The target is a BMERB domain-containing protein from Spiruromorpha, possibly a single domain of it: MQRELEEIEVRKSEVEAVAGDLEKRLRIDAENVWILEQWLLYVEEMNQLKQRENELKLQVREFEVNEEYRNLQQKLKEIQCADANTDATNSESEKSILTRTLAVVEERDALQQQLKEIKERAREHATTEPATLIRLKGASYHNFEPVFI

The starting design is a 64-residue minibinder with two helices joined by a loop: MTFKELFRKFVELHFAYMDVFRKHDKAELGSPEAKRLEAEMDRLFAQIKATEARLEEMAREAQQ

The two are predicted to dock like this:
Amino acid sequence: MQRELEEIEVRKSEVEAVAGDLEKRLRIDAENVWILEQWLLYVEEMNQLKQRENELKLQVREFEVNEEYRNLQQKLKEIQCADANTDATNSESEKSILTRTLAVVEERDALQQQLKEIKERAREHATTEPATLIRLKGASYHNFEPVFI
Amino acid sequence: MTFKELFRKFVELHFAYMDVFRKHDKAELGSPEAKRLEAEMDRLFAQIKATEARLEEMAREAQQ
């Protein structure tokens, strides 16, 4: 997970640089379908990288929260197994552990909901299809000045 | 509106979408700002698809 996040960051940087250059060229030559096609491919890759990055970040946090939950349960077990000389300090420690456990469960539930939401949103967004770009290239050529001359 | 003008609009909508995307990339996921930006991206995406459909229709008619 951490290695994949590092790879995504490197790739995002590469894609942003190329997409930024293509965007500048397209602002000068807005009717260039060939430049637009290339730019849209990099935009789509940026979208996919961001989606994957968000998923991984939430999954990493979920793993950390689950690990904390297990540690809190172990600490709770240890306090409950303490000998008969247990004092008010152990009672307050138990309350603190239970309070933290509740917060951890609430965070876990929120993370699971966020993961569900970003996955659903990703399914709702479709990219421009390759066949559409082919038709637009043909129409631009027929209706227009040759942008690649 | 001519094909050329509609195509320019199509490109400009993508620029607007990416401007919002960059702001969203900096916003905290799940925050009210991020949700507002997502709604704006959805609105722009719908306009992109509508403009794309119009461009495709004009392209098909030009081939006939």

The site is mostly helical. The binder's first helix lies along a hydrophobic stretch of the target that includes L26, L36, W39 and V43, with charged residues such as E31, K12 and K50 toward its ends. The second helix faces target R121, H125 and T132. All structures here are computed, and the effect of each substitution is inferred from those models rather than measured.

The first candidate is F3E/V11R. In the parent sequence, meaning the best design so far, F3 rests on target L136 and A139, and V11 on target L26 and L36. Predicted affinity is flat, and the parent stays. E3 now meets target Y141, while R11 hydrogen-bonds to the backbone of target A30. These new contacts may offset the hydrophobic ones given up.

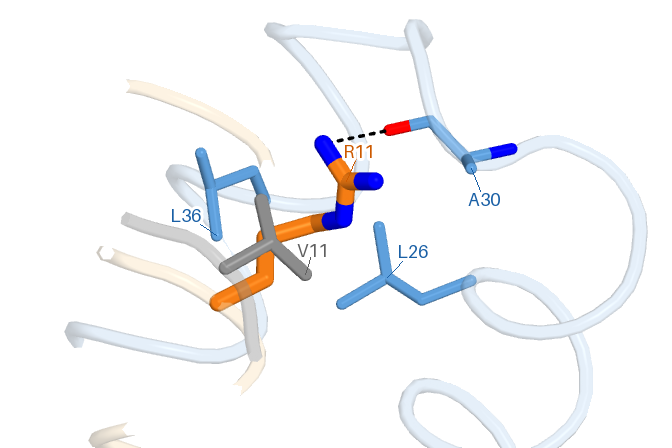
V11R beside target L26, A30 and L36, with the old side chain gray, the new one orange and target residues blue. The close-ups each come from a single predicted structure, whose polar contacts are dashed; some don't hold up in repeat predictions, and the text doesn't count them.

F21I/E56F changes a ring lying against target M46, N47 and K50, and a glutamate hydrogen-bonded to target T132. It yields a binder predicted to grip less firmly than the parent. F56 gains packing on target L133 and L136 but loses the hydrogen bond, and I21 reaches only M46. The shorter, branched isoleucine probably cannot cover the same surface, though either substitution could be responsible.

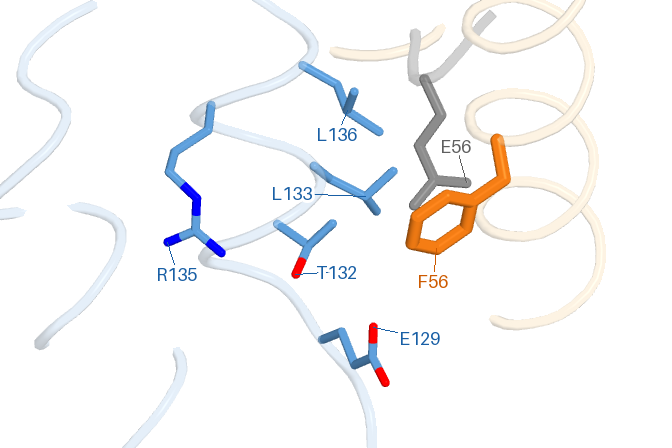
E56F with target E129, T132, L133, R135 and L136.

Next comes F15W/D25E. Binder F15 touches target E23, L26, R27 and W39, while D25 forms salt bridges with target K12 and K50. The pair strongly disfavors binding in the model. W15 retains only W39, and E25 keeps the salt bridges but loses the packing and backbone hydrogen bond to K50. Both substitutions preserve chemical character while adding size, which suggests a tight fit at one position or both.

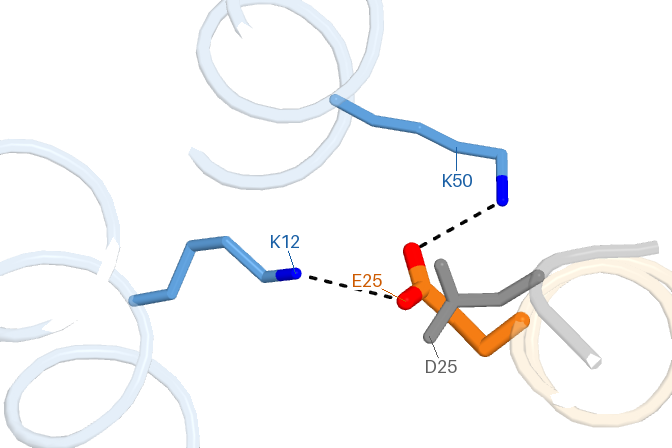
D25E with target K12 and K50.

E38Q/D42S removes the acids around target R121, which E38 packs against and D42 pairs with, while D42 also hydrogen-bonds to target H125. With this pair, the binder is expected to bind less tightly. Its pose shifts, leaving Q38 grazing target N54 and S42 without a stable partner. Negative charge facing R121 likely helps hold the second helix in place.

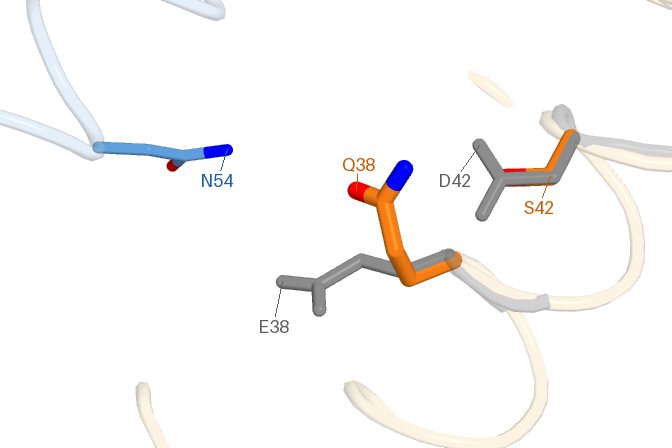
D42S and E38Q with target N54, the old binder overlaid on the new pose.

D25H/E38D replaces the aspartate bridging target K12 and K50 and shortens the acid beside target R121. Predicted affinity drops sharply. D38 gains a salt bridge to R121, but H25 only packs and hydrogen-bonds with K12. A largely neutral histidine is a poor stand-in for a carboxylate between lysines, making position 25 the likelier cause.

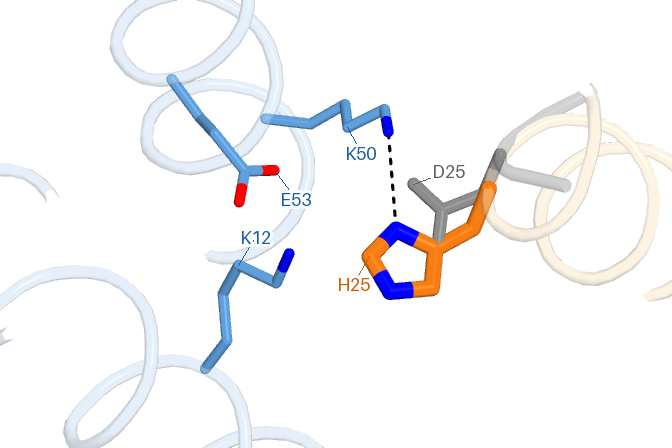
D25H with target K12, K50 and E53.

In L29I/F45M, the outgoing loop leucine touches target N54, L58 and I118, and the phenylalanine lies on target H125. The resulting binder is predicted to grip about as firmly as the parent, which is retained. I29 trades I118 for target K57, and M45 still covers H125. Similar hydrophobic side chains appear to serve at both positions.

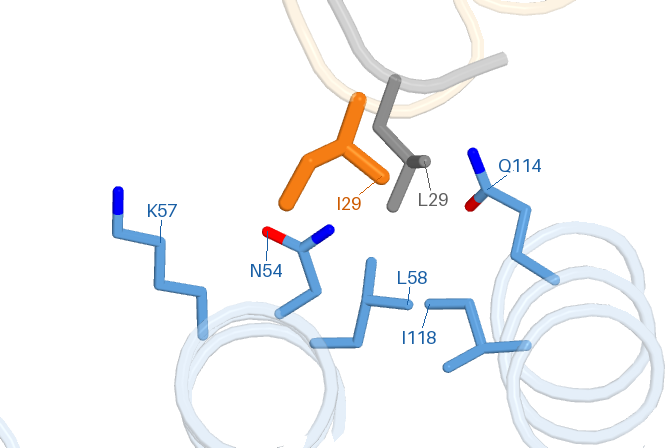
L29I with target N54, K57, L58, Q114 and I118.

K4V/F45Y alters the lysine paired with target E31 and, again, the ring on target H125. These substitutions are predicted to disfavor binding. Y45 keeps H125 and adds a hydrogen bond to the backbone of target A126, whereas V4 leaves E31 for target F144. The lost salt bridge is a plausible cost.

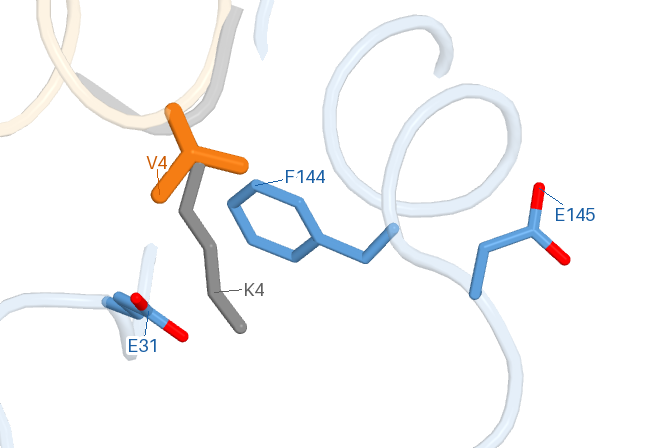
K4V with target E31, F144 and E145.

L29H/E56S changes the loop's contact with target N54, L58 and I118, along with the hydrogen bond to target T132. The binder is expected to bind less tightly. H29 touches target Q114 and I118 but leaves N54 and L58, while S56 hydrogen-bonds to target R135. Leucine and isoleucine both reach L58, so a polar ring may suit this spot less well.

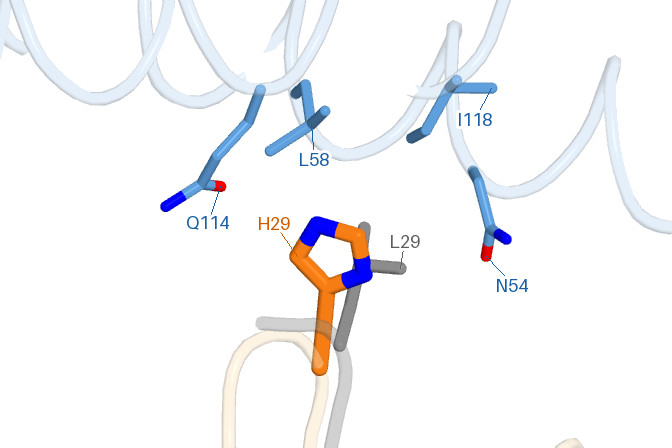
L29H with target N54, L58, Q114 and I118.

F15H/F45Y swaps the ring among target E23, L26, R27 and W39 and the ring on target H125. Predicted affinity is about level, so the parent stands. H15 loses L26 but keeps the rest and hydrogen-bonds to E23, perhaps in compensation. Y45 hydrogen-bonds to the H125 backbone and touches target T128. Its apparent tolerance here points toward K4V as the earlier liability.

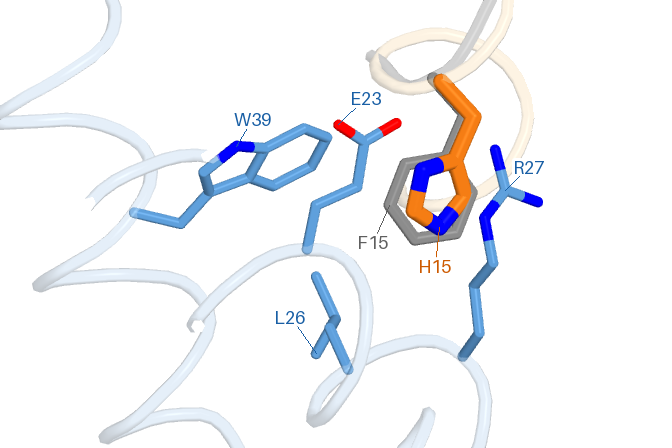
F15H with target E23, L26, R27 and W39.

K23E/E38D reverses the charge of a binder lysine with no lasting target contact and shortens the glutamate against target R121. This binder is predicted to hold on just as firmly, and the parent is kept. Binder E23 also finds no partner, and D38 again forms a salt bridge with R121. E38D seems harmless, adding to the suspicion that D25H caused the earlier drop.

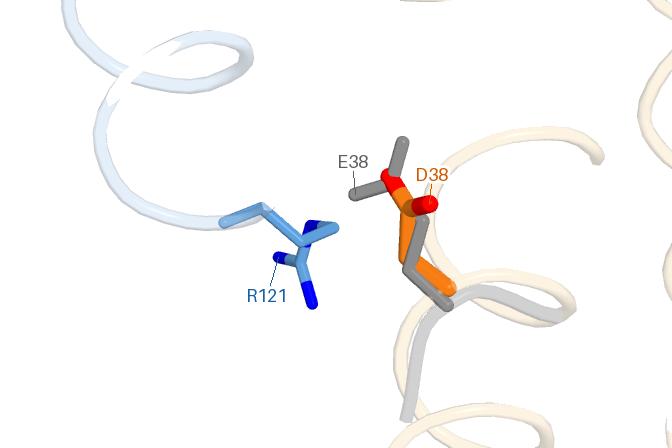
E38D with target R121.

K4R/F7M changes the lysine paired with target E31 and the ring against target E31, V33 and L36. Together they are predicted to favor binding, and this candidate becomes the parent sequence. R4 keeps the salt bridge and also reaches target F148, while M7 only brushes its surroundings. Further along, binder M18 gains target Y42 and M46. Arginine's reach or a slight resettling of the helix could explain the gain, but the two substitutions are not separated.

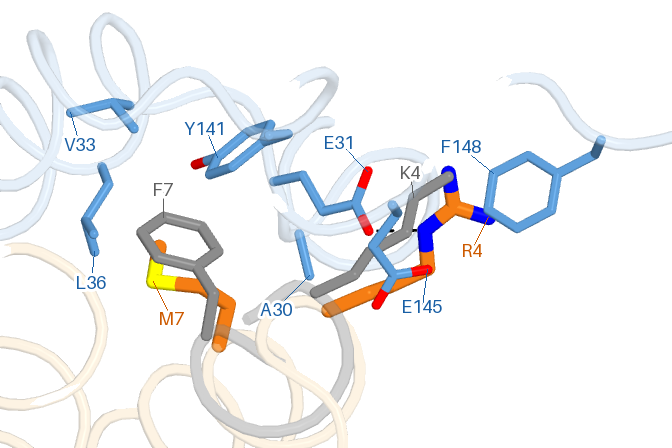
F7M and K4R with target A30, E31, V33, L36, Y141, E145 and F148.

F15Y/F21Y adds a hydroxyl to each of two rings, one among target E23, L26, R27 and W39, the other along target M46, N47 and K50. The binder is expected to bind much less tightly. Y15 loses L26, and Y21 loses N47 while hydrogen-bonding to the M46 backbone. H15 lost L26 with no net penalty, so that alone is an unlikely explanation. One or both sites may lack room for the hydroxyl.

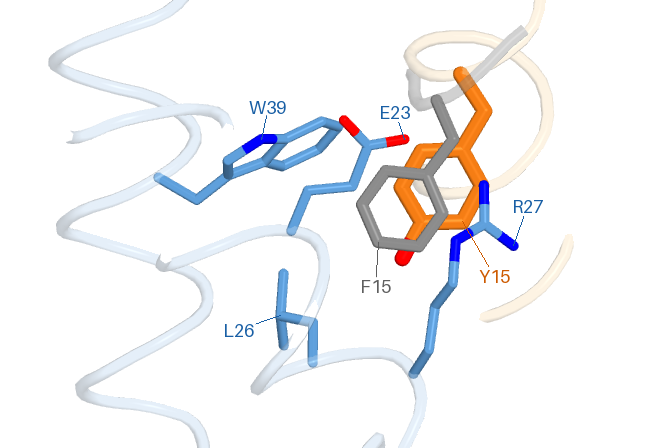
F15Y with target E23, L26, R27 and W39.

In H14W/M41Q, the outgoing histidine sits on target W39 and L40, and the methionine just skims target H125. Predicted affinity rises, and both substitutions join the parent sequence. W14 gives up W39 but spans target L40, V43 and T127, and Q41 hydrogen-bonds to target R121. The larger ring plausibly fills hydrophobic space while the amide adds a polar anchor, and either or both may contribute.

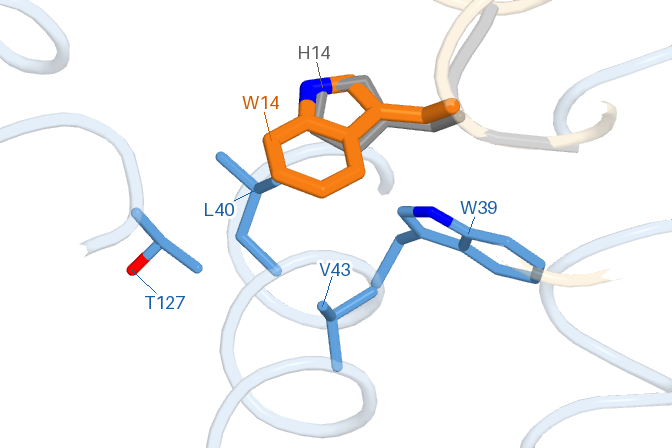
H14W with target W39, L40, V43 and T127.

F21Q/E56Q replaces the ring on target M46, N47 and K50 and the acid touching target T132 and R135. It yields a binder with a weaker predicted grip. Q21 keeps only K50, while Q56 preserves the T132 hydrogen bond but leaves R135. Each replacement for F21 has covered less of its patch and appeared in a poorer candidate, suggesting that phenylalanine's shape matters.

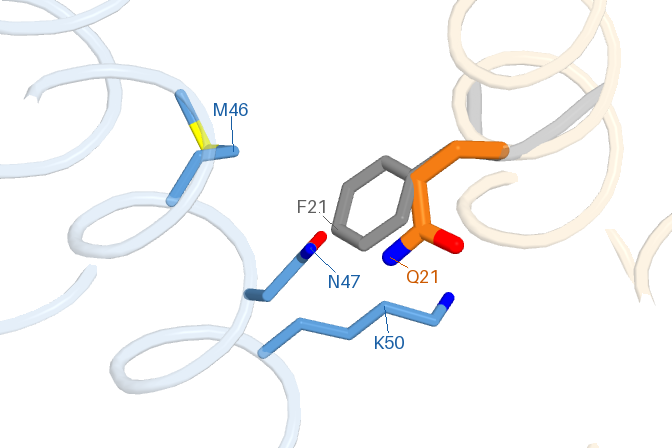
F21Q with target M46, N47 and K50.

F3Q/E56R changes the ring on target L136, A139 and S140 and reverses the charge beside target T132 and R135. The modelled influence on binding is neutral, and the parent remains. Q3 has no persistent contact, and R56 only grazes L136. Losing so much without a penalty suggests that these outlying positions contribute little, and that position 56 was probably not the main problem earlier.

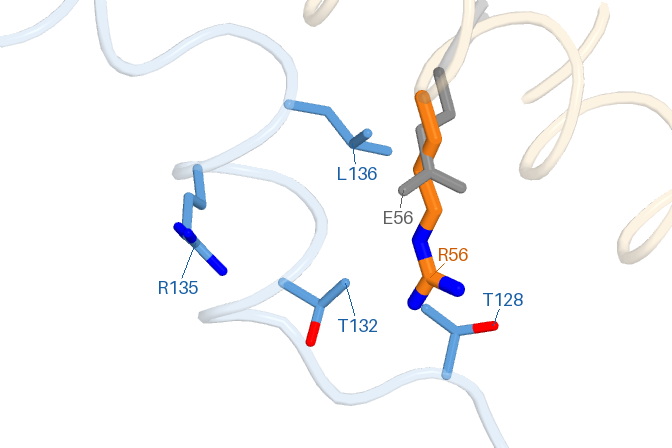
E56R with target T128, T132, R135 and L136.

M7F/E38D restores phenylalanine where methionine now touches target E31, and shortens the acid on target R121. The binder is expected to bind about as tightly, so neither is adopted. F7 regains target V33 and L36, and D38 forms its salt bridge with R121. Since E38D looked neutral before, methionine at position 7 seems dispensable.

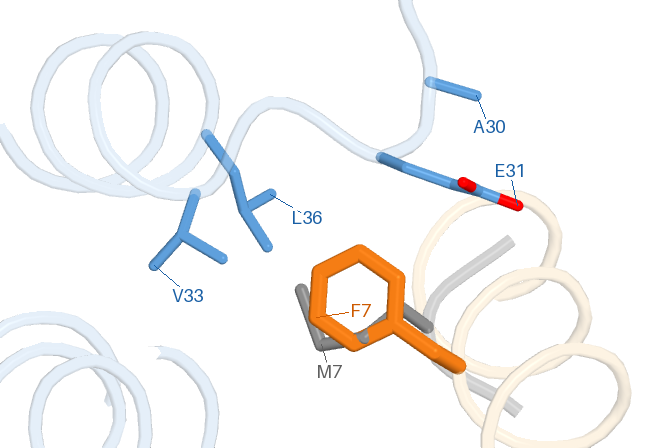
M7F with target A30, E31, V33 and L36.

F10S/F15K replaces two rings, one on target L36 and the other among target E23, L26, R27 and W39. Predicted affinity falls steeply. S10 makes no stable contact, and K15 loses the packing while bringing positive charge close to R27. Stripped hydrophobic surface and charge repulsion probably both count, though their shares are unknown.

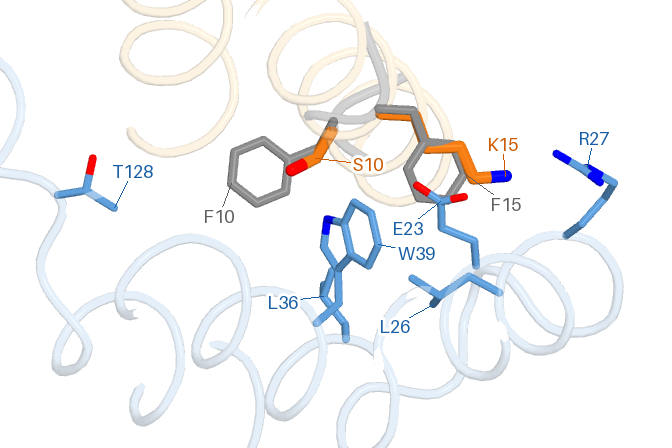
F15K and F10S with target E23, L26, R27, L36, W39 and T128.

M7F/E56A changes the methionine against target E31 and trims the glutamate on target T132 and R135. The binder is predicted to grip as firmly as the parent, which stays. F7 packs on target E31, V33, L36 and F144, and A56 scarcely reaches R135. Position 7 again accepts either residue, hinting that K4R mattered more in the earlier gain.

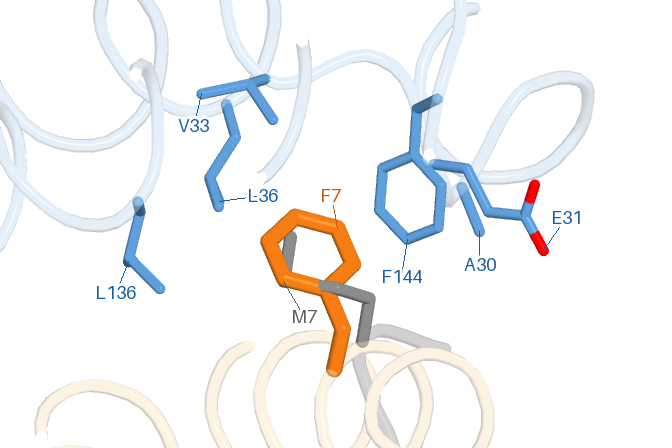
M7F with target A30, E31, V33, L36, L136 and F144.

The best design overall carries K4R/F7M/H14W/M41Q, has a confidently modelled interface and is predicted to bind far better than the start: MTFRELMRKFVELWFAYMDVFRKHDKAELGSPEAKRLEAEQDRLFAQIKATEARLEEMAREAQQ

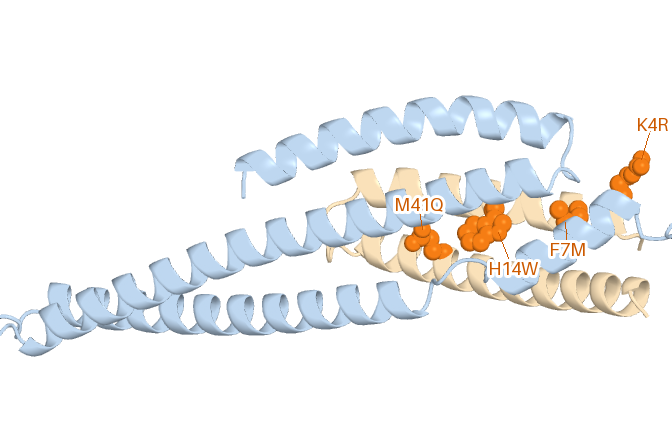
The final complex, with the target pale blue, the binder pale orange and side chains that differ from the start as orange spheres.

Against this target, the predictions favor a first helix with well-fitted hydrophobic side chains: F10 on target L36, W14 over target L40 and V43, F15 beside target W39, and F21 along target M46, N47 and K50. Histidine appears acceptable at binder position 15, but larger rings or lysine there, and any tested replacement of F21, accompany weaker predicted binding.

Around that core, the models favor complementary polar groups: arginine at binder position 4 for target E31, aspartate at 25 between target K12 and K50, and acids at 38 and 42, together with Q41, facing target R121. An aliphatic residue suits loop position 29, while binder positions 3, 7, 45 and 56 appear more forgiving. Because substitutions came in pairs, these assignments remain inferences, but the predictions argue against removing those charges, lengthening D25 or placing a positive charge next to target R27.